# Substitutions in a minibinder against an Eggerthella YlxR family protein

The starting design was a 68-residue minibinder that laid three strands against a largely helical surface of a YlxR family protein from an unclassified Eggerthella.

Starting design: LRIRMLFDRRRGLPALAIIRGGRARVYLNGRRLTRREVIAIRDELSPATAEVLLEAFAEADREAAANQ

Target: MEKRTKQRTCIECRKACQKGELIRIVRTPDGQVEYDPSGKANGRGAYLCSLACLEKALQTHKLDKALRMKVNEEDNERIAQEVMSAVLD

Folding the sequences together gives this model.
């Protein structure tokens, strides 16, 4: 609807959301896939608007296309744990 | 199917279930719980959270049986 600040599109539901409201998963220059809570890590980013969208993206392998790499089950598990350990409430 | 991530509204805590190789690993606020432990606290969680965590164990059992 209204794009008043920098926005990114969720790779799962395709909604445009404010960048600060999104979960960022990044492919680092070293070829690692990581959760980026700062939003400032170097590398190609994929954005999810919610835990529900991240869950679906991990299960349907949407990160592979978004990050242009194979994201294996170990990566998906680690990403899920990283995101969940950053969520305290 | 293999990973469930949610935030329990009732306790305000993150919950995670990972189903892999016919086994489930379930976490509440980063602490791993057994099936018995989830059952013991299920009334303290929102129904949606309790359902997801207990279903993870059941789904793992079904996967294990199918792999026989």
């Amino acid at each position: 609807m209204e794009k008043r600040t920098k926005q990114r599109t969720c790779i799962e539901c395709r909604k445009a959301c404010q960048k600060g409201e999104l979960i960022r998963i990044v492919r680092t220059p070293d070829g690692q896939v990581e959760y980026d809570p700062s939003g400032k890590a170097n590398g190609r980013g994929a954005y999810l608007c919610s835990l529900a969208c991240l869950e679906k993206a991990l299960q349907t392998h949407k990160l592979d296309k978004a990050l242009r790499m194979k994201v294996n089950e170990e990566d998906n598990e680690r990403i899920a744990q990283e995101v969940m350990s950053a969520v305290l409430d | 199917l293999r990973i469930r991530m949610l935030f329990d509204r009732r306790r305000g805590l993150p919950a995670l279930a990972i189903i892999r190789g016919g086994r489930a690993r379930v976490y509440l606020n980063g602490r791993r719980l057994t099936r018995r432990e989830v059952i013991a606290i299920r009334d303290e969680l929102s129904p949606a959270t309790a359902e997801v965590l207990l279903e993870a164990f059941a789904e793992a059992d079904r996967e294990a049986a199918a792999n026989q």

On the binder's first strand, M5 lay among target L54, E55, L58, A80 and M84, while binder R4 formed a salt bridge with target E55. On the second, L16 rested against target A80, Q81 and M84, and binder R20 paired with target E73 and E77. The third strand directed R25 to target E77 and Y27 to target Q81.

All structures and changes in binding were computed, and none was checked by experiment. Each mutant was compared with the template, the best design up to that point.

## F to N at position 7, E to Q at position 37, D to G at position 43

This triple mutant ranked better and became the template. Binder F7, on the first strand, had lain against target V87 and D89, whereas the smaller, polar N7 only grazed target L51 and V87. Positions 37 and 43, in the binder's first helix, made no lasting target contact before or after. No single substitution could be credited.

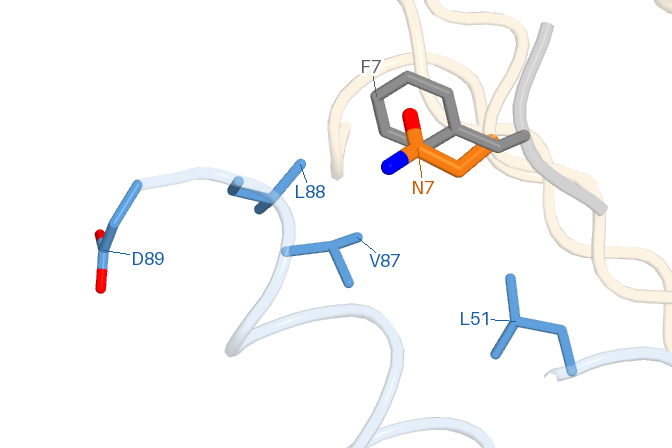
F to N at position 7 near target L51, V87, L88 and D89, with the old side chain gray, the new one orange and target residues blue. Throughout, dashed lines are the polar contacts of just the one model drawn; the text follows the consensus of the predictions, so the two can differ.

## R to E at position 20

Reversing this charge lowered predicted affinity, so the template kept arginine. Binder R20 had formed salt bridges with target E73 and E77, and E20 put a negative charge beside both. Attraction probably gave way to repulsion. Binder I3 also lost its backbone hydrogen bond to target Q59.

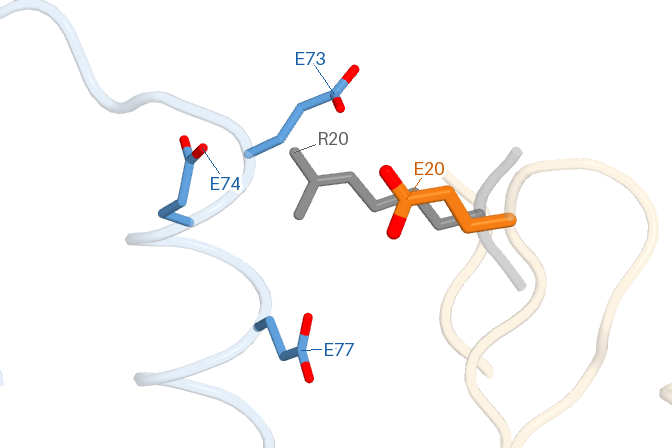
R to E at position 20, beside target E73, E74 and E77.

## L to I at position 16

The isoleucine mutant ranked far worse and was dropped. Binder L16 had touched target Q81 and M84, and I16 kept both and added A80, so the contacts did not explain the loss. Isoleucine branches closer to the backbone than leucine, a shape that may have fitted poorly here.

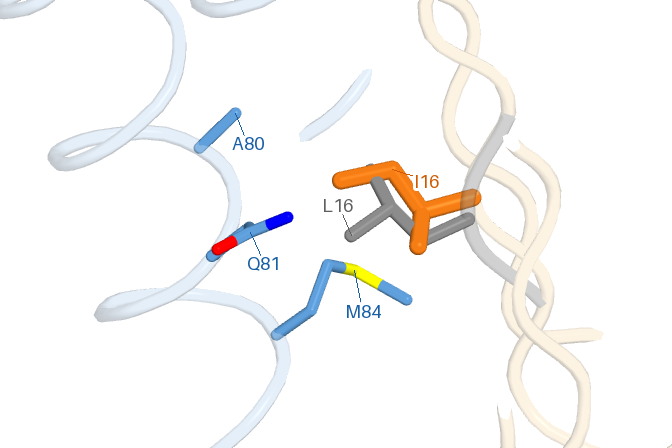
L to I at position 16, with target A80, Q81 and M84.

## L to F at position 16

Phenylalanine left predicted affinity about the same, and leucine stayed. Binder F16 reached target A80, Q81 and M84, just as isoleucine had. Since the larger ring was tolerated, the position seemed more sensitive to where a side chain branched than to its volume.

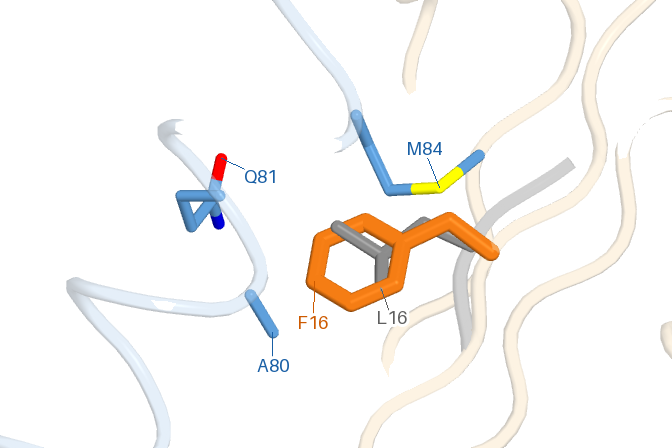
L to F at position 16, with target A80, Q81 and M84.

## R to K at position 2, I to T at position 3, Y to W at position 27

The predicted effect of these substitutions was neutral, and none was kept. Binder R2 and I3 had both engaged target Q59, with I3 also against target N76 and A80, but K2 and T3 made only glancing contacts. Binder W27, lacking tyrosine's hydroxyl, lost the hydrogen bond to target Q81. The thinner contacts did not explain why the ranking held.

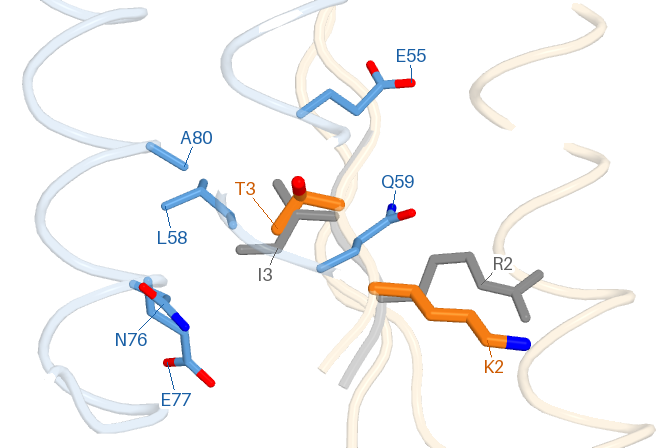
I to T at position 3 and R to K at position 2, near target E55, L58, Q59, N76 and A80.

## R to Y at position 4, L to Q at position 6

This first-strand pair was predicted to bind far more weakly and was discarded. Uncharged binder Y4 could not replace the salt bridge from R4 to target E55. Binder position 6 only brushed the target with either residue. The lost charge pair was a plausible cause, although glutamine might also have unsettled the binder's own packing.

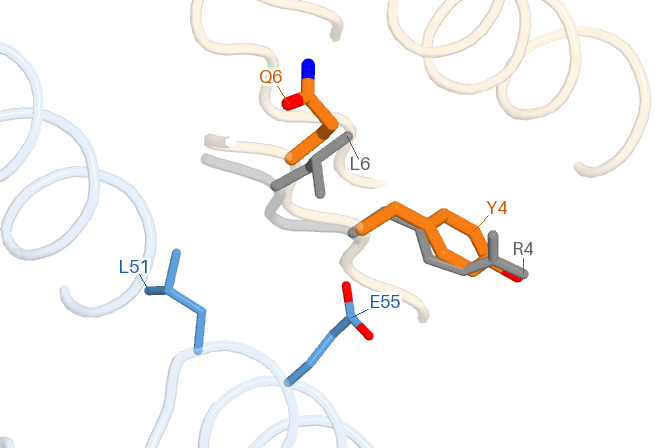
R to Y at position 4 and L to Q at position 6, with target L51 and E55.

## I to L at position 18

With leucine here the design was less likely to bind, by the model, and isoleucine remained. Both side chains reached from the second strand to target E77 and Q81. Neighbouring contacts shifted, with binder I3 trading target A80 for L58, but no clear cause emerged. Isoleucine's greater preference for strands may have mattered.

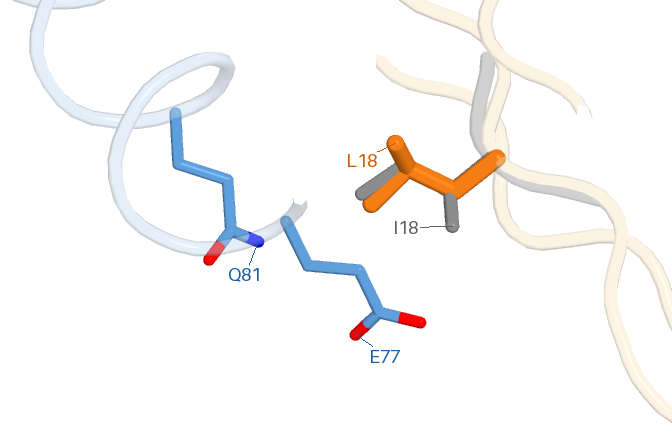
I to L at position 18, beside target E77 and Q81.

## I to V at position 19

Predicted affinity was higher with valine, and this mutant became the template. Neither side chain at this second-strand position held a contact with the target, and the only other change was that binder R2 eased off target Q59. The interface offered no explanation, though the smaller residue may have suited the binder's own fold.

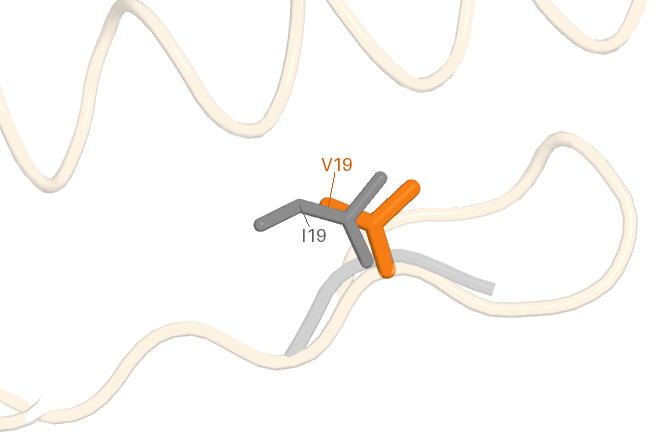
I to V at position 19, with no target residue near enough to draw.

## M to Y at position 5, A to R at position 15

The double mutant ranked far worse and was set aside. It could not be placed reliably on the target, so its contacts were unknown. In the template, binder M5 had nestled among target L51, L54, E55, A80 and M84, while binder A15, on the second strand, skimmed target M84. Either a rigid ring or a long, charged side chain could have disrupted this mostly nonpolar patch.

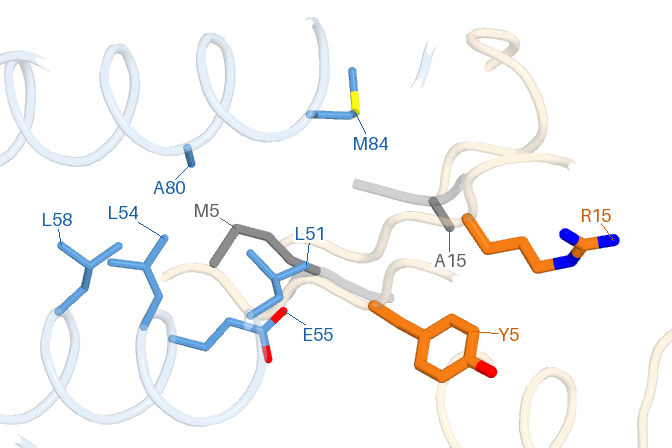
M to Y at position 5 and A to R at position 15, with target L51, L54, E55, L58, A80 and M84.

## G to K at position 30

Lysine in this loop had a negative predicted effect and was not kept. Binder G30 had scarcely reached target L88, whereas K30 lay against target S85 and L88, so added contact did not bring a better ranking. Glycine allows backbone angles that other residues resist, and the loop may have needed them.

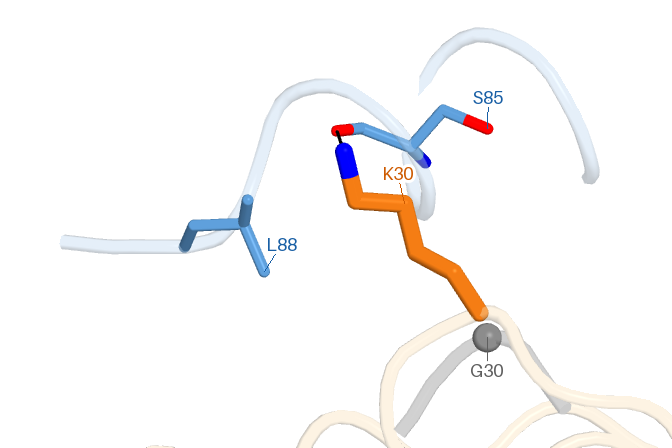
G to K at position 30, near target S85 and L88.

## L to M at position 1, L to P at position 6, L to F at position 16

By the model, this mutant was far less likely to bind, and the template stood. Binder L1 had rested on target E73 and E77, but the mutant gave no trustworthy arrangement for comparison. Binder F16 alone had been neutral in an earlier template. Binder P6 was the likeliest suspect, because proline lacks the backbone NH used in strand pairing, but it was not tested alone.

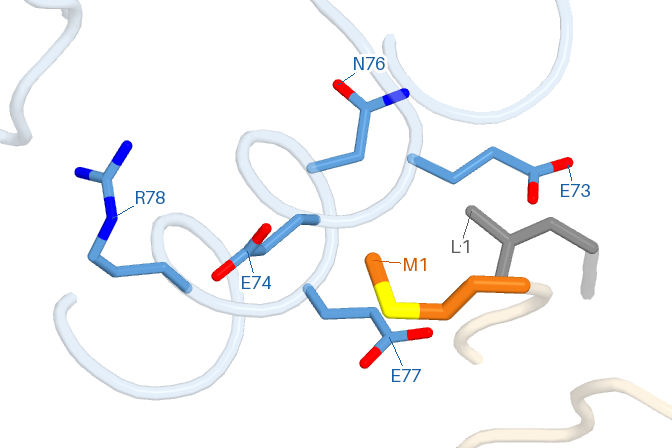
L to M at position 1, with the mutant laid onto the earlier design's pose near target E73, E74, N76, E77 and R78.

## P to A at position 14

The alanine mutant was predicted to bind more tightly and became the template. On the second strand, binder P14 had touched target V87 and L88, and A14 kept only L88. Binder N29 now also settled against that leucine. Removing proline may have relaxed the strand and let the loop approach.

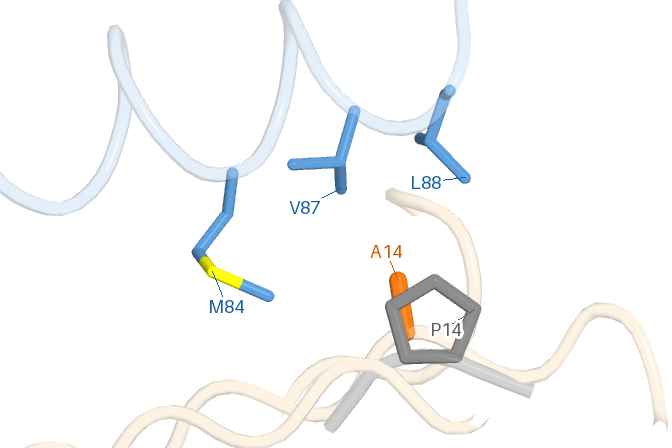
P to A at position 14, with target M84, V87 and L88.

## R to D at position 4, I to T at position 18, R to V at position 20

Predicted affinity was far lower, and all three substitutions were dropped. Binder D4 faced target E55 with a like charge where R4 had made a salt bridge. Binder V20 still touched target E73 and E77 but could not pair with their charges, while binder T18 added a hydrogen bond to E77. Losing both arginines probably hurt, in line with the earlier mutants at those positions.

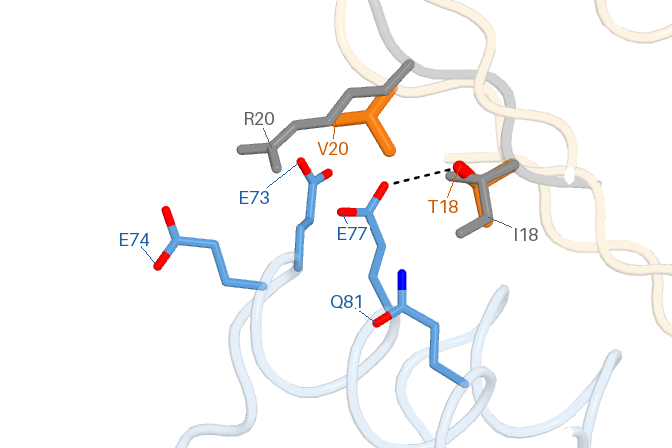
R to V at position 20 and I to T at position 18, near target E73, E74, E77 and Q81.

## L to A at position 1, L to Q at position 13

Replacing these two leucines had a positive predicted effect, and both substitutions entered the template. At the binder's N terminus, A1 made a backbone hydrogen bond to target E73 in place of leucine's packing against E73 and E77. Binder position 13, on the second strand, had no lasting target contact either way, and binder R20 lost its bridge to target E73. Less hydrophobic bulk beside acidic residues may have helped, but the two effects could not be separated.

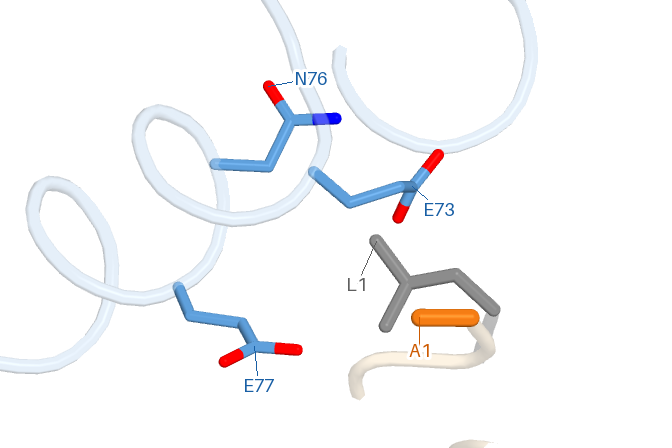
L to A at position 1, with target E73, N76 and E77.

## R to Q at position 2

The glutamine mutant ranked about the same and was not adopted. On the first strand, binder R2 had only grazed target Q59, and Q2 made no persistent contact. This arginine had no acidic partner on the target, which may be why its charge was dispensable.

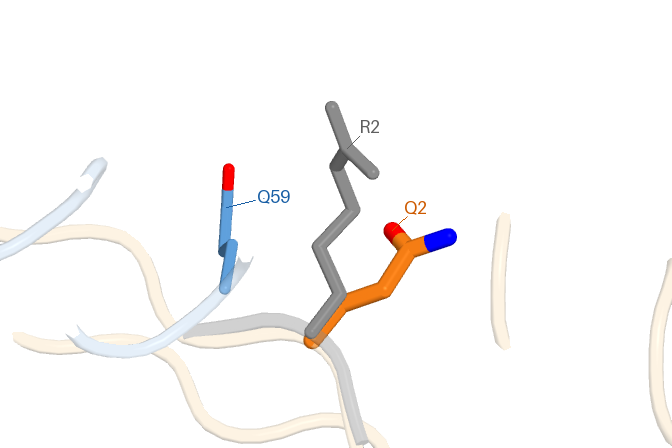
R to Q at position 2, near target Q59.

## M to V at position 5

Valine left predicted affinity essentially unchanged, so methionine stayed. Binder V5 retained target L51 and M84 and the backbone hydrogen bond to target E55, but no longer packed against L54, E55 or A80. A short, nonpolar residue suited to strands was apparently enough.

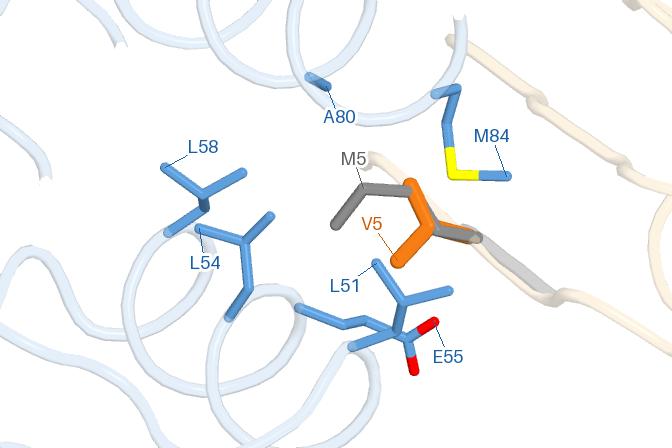
M to V at position 5, among target L51, L54, E55, L58, A80 and M84.

## The final design and what the target wants

The best design was the template formed by the substitutions at positions 1 and 13. It differed from the start in carrying A1, N7, Q13, A14, V19, Q37 and G43. It ranked far better than the start, and its interface was predicted with confidence.

Final design: ARIRMLNDRRRGQAALAIVRGGRARVYLNGRRLTRRQVIAIRGELSPATAEVLLEAFAEADREAAANQ

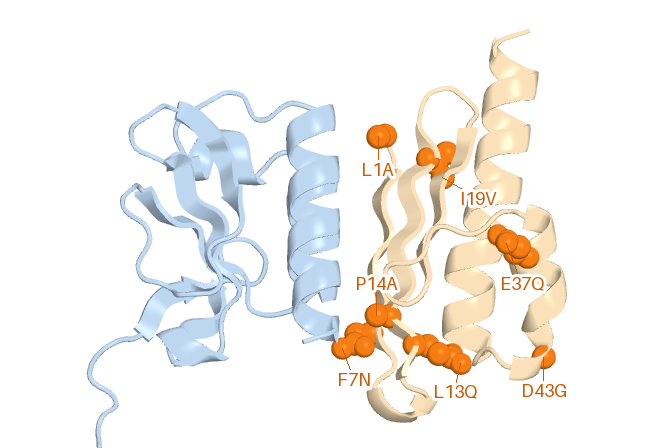
The final complex, with the target pale blue, the binder pale orange and side chains that differ from the start as orange spheres.

The predictions favored positive charge opposite the target's glutamates. In the final design, binder R4 paired with target E55, and binder R20 with target E74 and E77. Binder R25 also met target E77, though it was never varied. The nonpolar patch around target L51, A80 and M84 suited methionine or valine at binder position 5 and leucine or phenylalanine at 16, while position 18 did better with isoleucine than leucine. Binder I3 and Y27 added contacts but tolerated replacement.

Around that core, the predictions favored small binder residues: alanine at 14, valine at 19 and glycine at 30. They argued against isoleucine at 16 and an acidic residue at 20. On the weaker evidence of combined substitutions, they also disfavored losing arginine at 4, adding bulk at 5 and 15, and putting proline in the first strand.